Scientist: The target is citrate lyase acyl carrier protein from Bacillota: MKILNTAVAGTLESSDVYVKVEPSDTLEISIESVVYNQFAEEIRASVESVLNELGVESGKISINDKGAIDCVIQARVETAIKRAGGNH

The starting antibody Fv, with heavy (HC) and light (LC) chains each numbered sequentially, is: VH: QVQLQESGPGLVKPSQTLSLTCTVSGYPIRPGYYWNWIRQHPGKGLEWIGYIYKDGITEYNPSLKSRVTISRDTSKNQFSLKLSSVTAADTAVYYCARSGYRNSYWGQGTLVTVSS VL: DVVMTQSPLSLPVTLGQPASISCRSSQSLEDKGGVYFFEWFQQRPGQSPRLLIYGATLRASGVPDRFSGSGSGTDFTLKISRVEAEDVGVYYCYQYTHLPPTFGQGTKLEIK

All structures and binding effects here are computed, not measured.

Does HC Y34L impair binding?

Colleague: No, predicted binding improves greatly, making this the incumbent. Leucine in CDR-H1 packs against the target's Ile69 and Cys71, as tyrosine did, but the pose shifts. Some polar contacts go, while HC Asp55 reaches target Phe39 and HC Arg102 pairs with target Glu78. The smaller side chain may allow better seating.

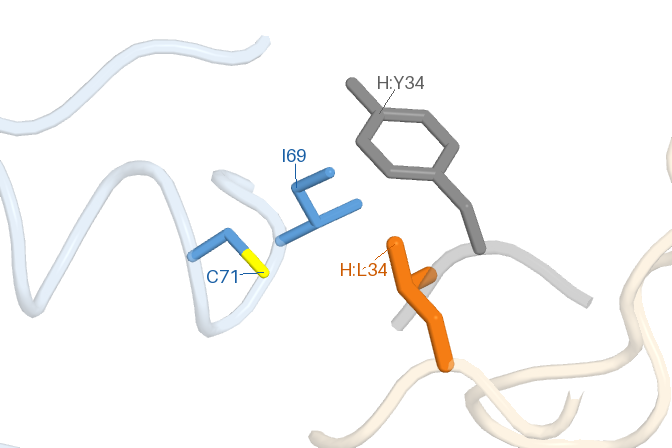
HC Y34L beside target Ile69 and Cys71, with the old side chain gray, the new orange and the target blue. In every panel, a dashed line is a polar contact in that particular model; some don't hold up in repeat predictions, and the text doesn't count them.

Scientist: What happens with HC R102Y and LC D31Q/Y96W?

Colleague: Predicted binding drops sharply, with no reliable pose. HC Arg102 formed salt bridges with target Glu53 and Glu78, LC Asp31 paired with target Arg76, and LC Tyr96 lay against target Cys71. Removing both charges plausibly hurts, though the bulkier tryptophan could too.

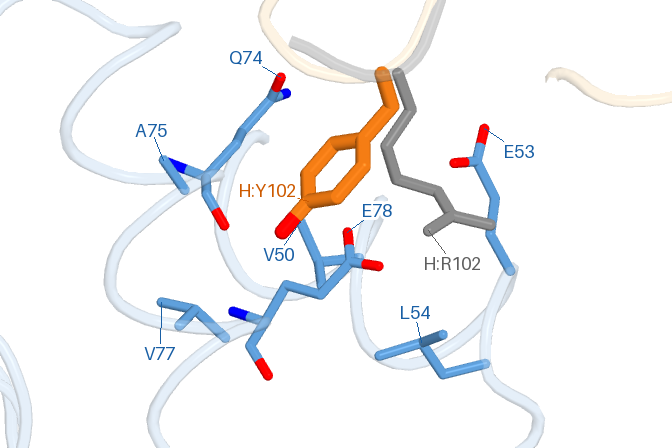
HC R102Y, overlaid on the incumbent's pose, near target Glu53 and Glu78.

Scientist: Would HC Y33L with LC V35T/F37L tighten or loosen the grip?

Colleague: Loosen it greatly, the prediction says. HC Leu33 rests on target Asp70 and LC Thr35 hydrogen-bonds to target Arg76, but the pose moves. LC Phe37 covered target Cys71, Val72 and Ala75, whereas leucine only grazes Ala75, a likely cost.

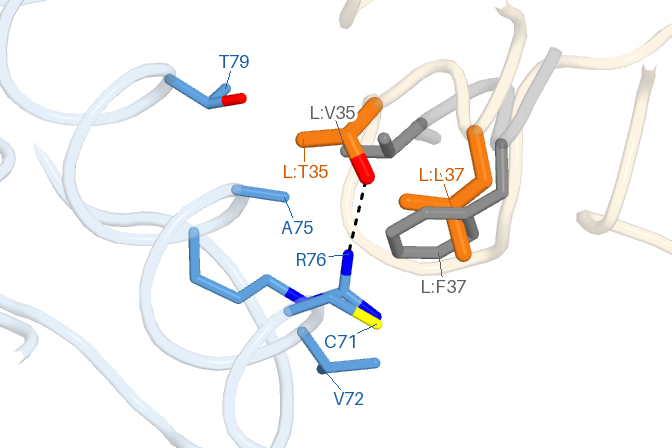
LC V35T/F37L near target Cys71, Val72, Ala75 and Arg76.

Scientist: Does LC V35E bind more tightly than the incumbent?

Colleague: No, about as tightly in the prediction, so it is not kept. This CDR-L1 position trades packing on target Ala75 for a hydrogen bond to target Thr79, while LC Lys32 loses its salt bridge with target Glu13. These changes may cancel.

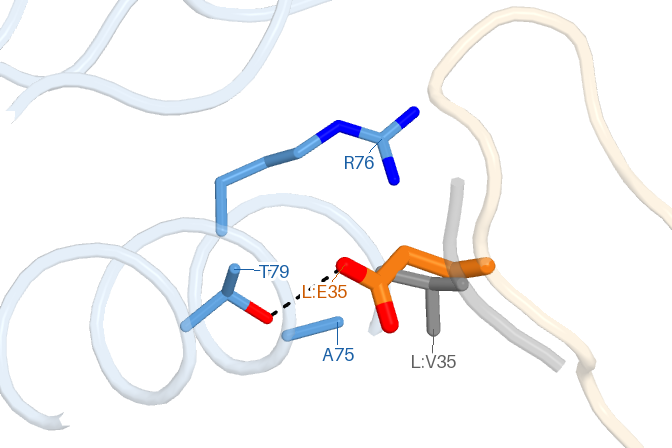
LC V35E beside target Ala75, Arg76 and Thr79.

Scientist: HC S99K with LC V35T binds about as well as the incumbent. True or false?

Colleague: False; it is predicted to bind better, and both swaps carry forward. Threonine exchanges valine's contact with target Ala75 for a hydrogen bond to target Arg76. HC position 99 only brushes target Cys71 either way. The new bond may help, but neither swap is isolated.

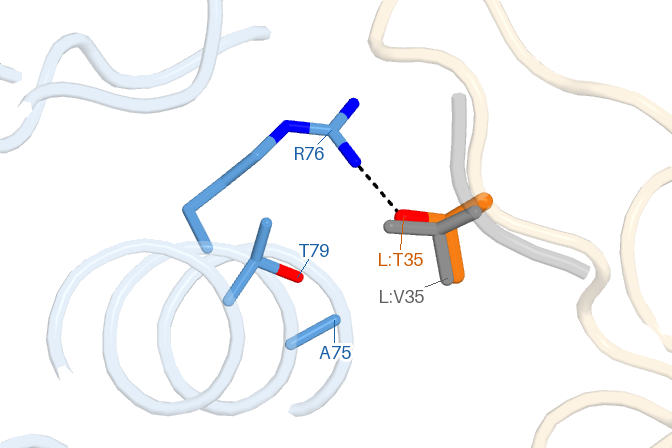
LC V35T beside target Ala75, Arg76 and Thr79.

Scientist: Does HC Y101L/R102K with LC K32H impair binding?

Colleague: Yes, severely in the prediction. In CDR-H3, leucine keeps tyrosine's packing on target Gln74 and Ala75 but loses Cys71 and Glu78. Lysine retains arginine's salt bridges without its packing. LC His32 gives up bonds to target Glu13 and Ser14. Preserving the CDR-H3 charge seems insufficient.

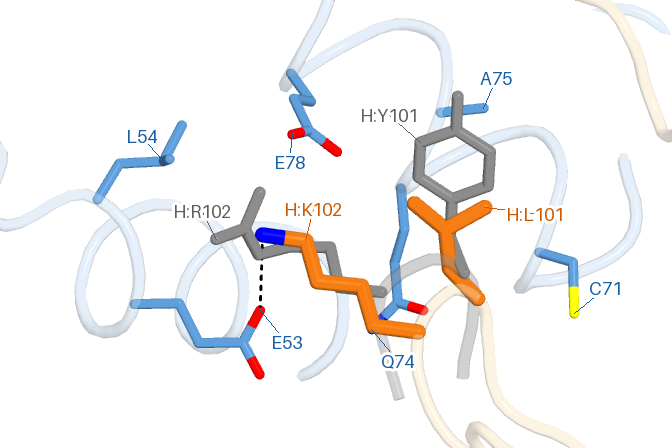
HC Y101L/R102K near target Glu53, Cys71, Gln74 and Glu78.

Scientist: What if we introduce HC Y51P/N103R and LC Y54F?

Colleague: Predicted binding falls steeply, and no dependable pose emerges. HC Asn103 hydrogen-bonded to target Glu53, and framework LC Tyr54 to target Glu78, which phenylalanine's side chain cannot do. HC Tyr51 hardly contacted the target, but proline could distort CDR-H2.

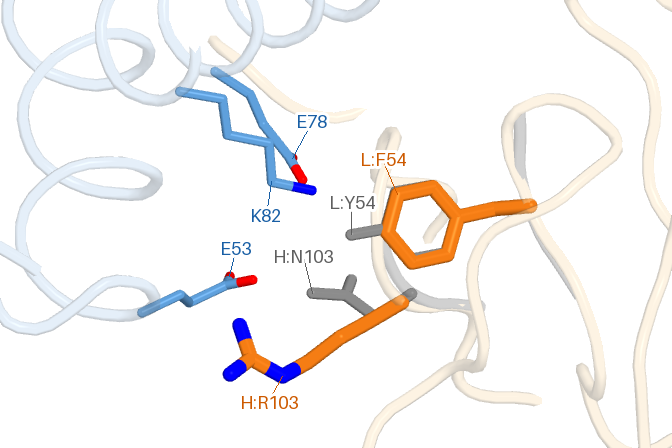
LC Y54F and HC N103R, overlaid on the incumbent's pose, near target Glu53, Glu78 and Lys82.

Scientist: Would HC G32P/Y101M with LC F37Y tighten or loosen the grip?

Colleague: It is predicted to loosen greatly, leaving the pose uncertain. HC Gly32 made a backbone hydrogen bond to target Gln74, and proline restricts that backbone. Methionine removes HC Tyr101's broad ring, while LC Tyr37 brings a hydroxyl toward nonpolar target Cys71, Val72 and Ala75. Any could be responsible.

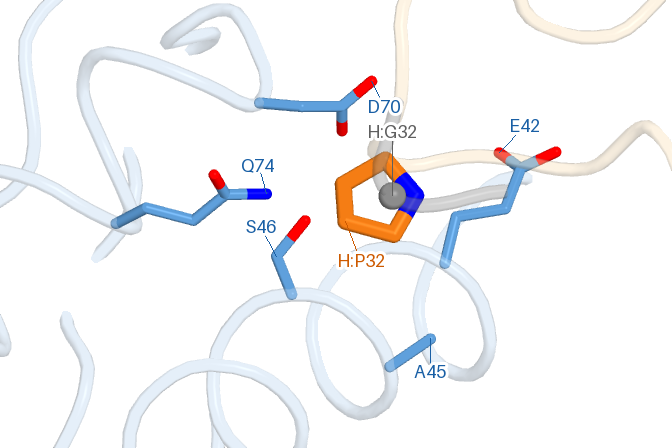
HC G32P, overlaid on the incumbent's pose, near target Asp70 and Gln74.

Scientist: Does HC D55H/R102Y bind more tightly than the incumbent?

Colleague: No, far less tightly by prediction. HC His55 adds a hydrogen bond to target Glu42, and HC Tyr102 one to target Ser49. But the salt bridges to target Glu53 and Glu78 vanish, as does HC Asn103's bond to Glu53. This acidic patch probably prefers a positive partner.

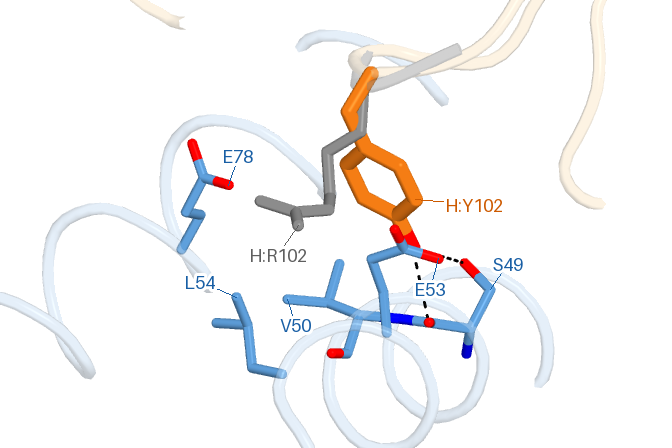
HC R102Y near target Ser49, Glu53 and Glu78.

Scientist: HC D55G/K99S with LC T35D binds about as well as the incumbent. True or false?

Colleague: False; predicted binding is better, and this becomes the incumbent. LC Asp35 turns the hydrogen bond with target Arg76 into a salt bridge, packs on target Ala75 and hydrogen-bonds to target Thr79. Its shorter reach may suit this spot, since glutamate formed no such bridge. HC Gly55 largely releases target Phe39, while neighboring HC Tyr53 and Lys54 gain bonds to target Asp70. HC Ser99 returns, still peripheral. The credit cannot be divided.

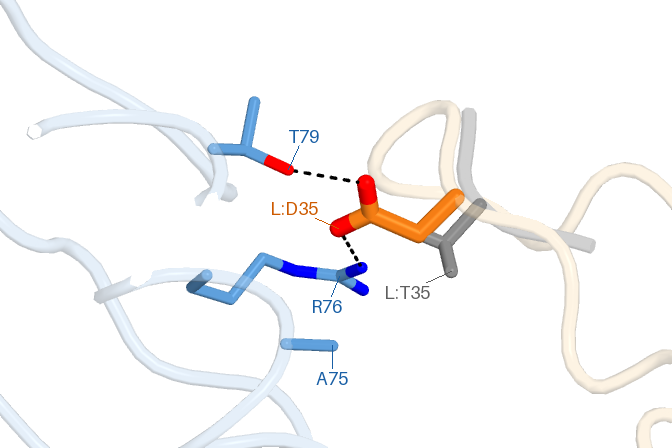
LC T35D beside target Ala75, Arg76 and Thr79.

Scientist: Does HC Y53F with LC G34I impair binding?

Colleague: Yes, predicted binding suffers badly, with no trustworthy pose. HC Tyr53 packed on target Ile69 and hydrogen-bonded to target Asp70's side chain and backbone; phenylalanine lacks its hydroxyl. Isoleucine might also strain CDR-L1, where LC Gly34 only skimmed target Arg76.

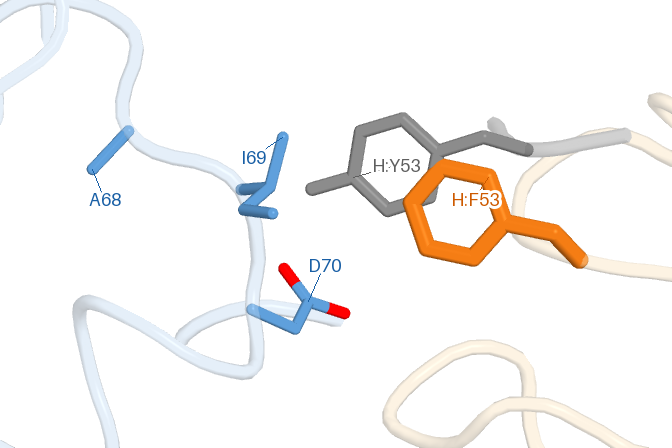
HC Y53F, shown with target Ala68, Ile69 and Asp70.

Scientist: What happens with HC G32P and LC G34L?

Colleague: Predicted binding decreases greatly. Proline adds packing on target Ser46, Asp70 and Gln74, but HC Leu34 and Tyr101 both lose target Cys71. LC Leu34 finds no stable partner. Either glycine may be needed for its loop's shape.

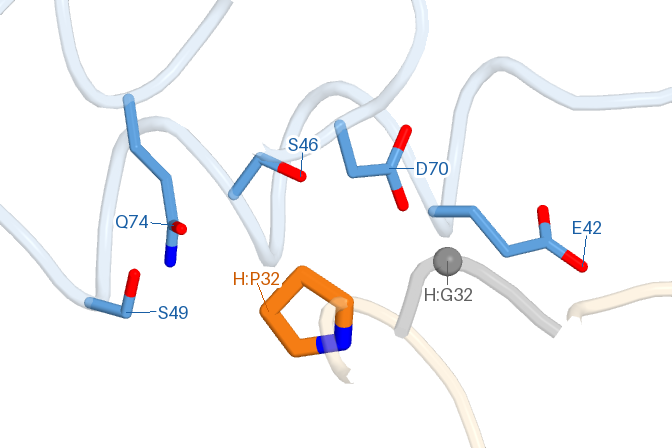
HC G32P near target Ser46, Asp70 and Gln74.

Scientist: Would HC Y53N/K54H tighten or loosen the grip?

Colleague: Loosen it, in the prediction. These CDR-H2 residues held target Ile69 and Phe39 and bound Asp70 through hydrogen bonds and a salt bridge. Their replacements merely graze target Glu42, and new CDR-H1 contacts apparently fail to compensate.

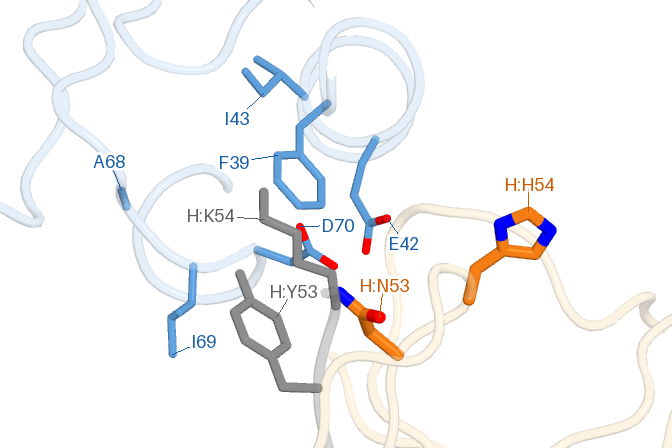
HC Y53N/K54H near target Phe39, Glu42, Ile69 and Asp70.

Scientist: Does LC G34A/F37L bind more tightly than the incumbent?

Colleague: No, it is predicted to bind far less tightly. Alanine makes no lasting contact, and leucine scarcely reaches target Val72, where phenylalanine covered both Val72 and Ala75. HC Tyr53 also loses a bond to target Asp70. Leucine may underfill this patch.

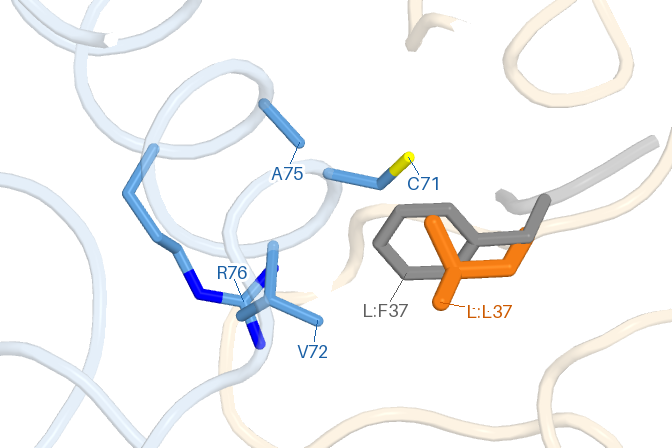
LC F37L beside target Val72 and Ala75.

Scientist: HC S99T with LC F37L/Y96F binds about as well as the incumbent. True or false?

Colleague: False; predicted binding is much worse. LC Phe96 preserves the packing on target Cys71, but HC Thr99 has no steady contact and HC Tyr101 loses its backbone bond to target Gln74. LC Leu37 again loses most of phenylalanine's packing, making it a recurring suspect, though never tested alone.

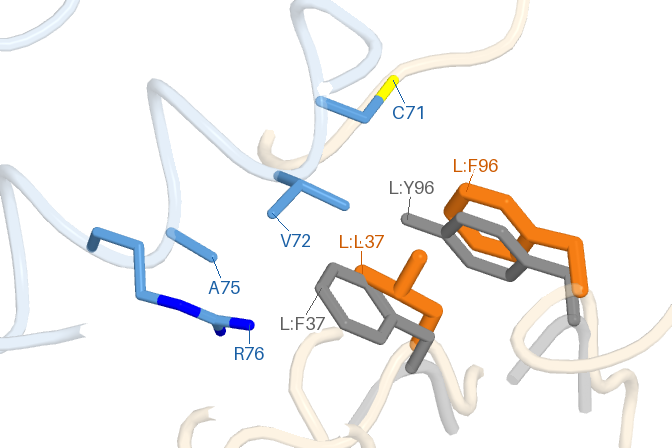
LC F37L/Y96F near target Cys71, Val72 and Ala75.

Scientist: Which design is best overall?

Colleague: The incumbent from trial 10, predicted to bind far better than the start, with a confidently modelled interface. It carries HC Y34L/D55G and LC V35D: VH: QVQLQESGPGLVKPSQTLSLTCTVSGYPIRPGYLWNWIRQHPGKGLEWIGYIYKGGITEYNPSLKSRVTISRDTSKNQFSLKLSSVTAADTAVYYCARSGYRNSYWGQGTLVTVSS VL: DVVMTQSPLSLPVTLGQPASISCRSSQSLEDKGGDYFFEWFQQRPGQSPRLLIYGATLRASGVPDRFSGSGSGTDFTLKISRVEAEDVGVYYCYQYTHLPPTFGQGTKLEIK

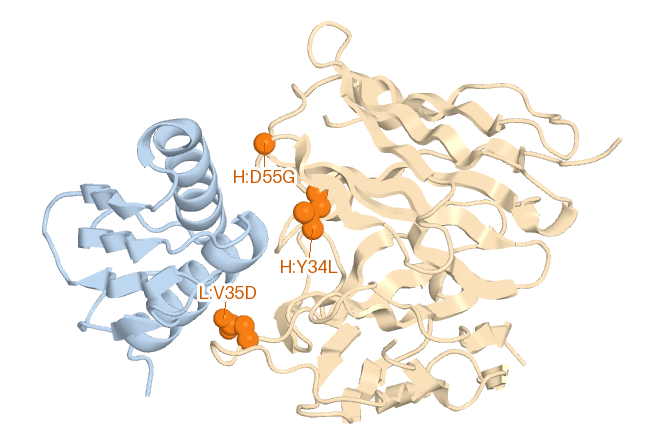
The final complex, with the target pale blue, the binder pale orange and changed side chains as orange spheres.

Scientist: What does this target want from a binder?

Colleague: The predictions favor nonpolar cover over the target's Cys71, Val72 and Ala75, from leucine at HC 34 and aromatic rings at HC 101, LC 37 and LC 96. Around that patch, they favor matched polar partners: HC Arg102 for target Glu53 and Glu78, supported by HC Asn103 and LC Tyr54; HC Tyr53 and Lys54 for target Asp70; and LC Asp31 and Asp35 for target Arg76.

They disfavor removing those charges or hydrogen-bonding groups, trading the central rings for aliphatic side chains, and replacing the glycines at HC 32 and LC 34. Those cautions come from combined swaps, so the strongest single lesson is leucine over tyrosine at HC 34.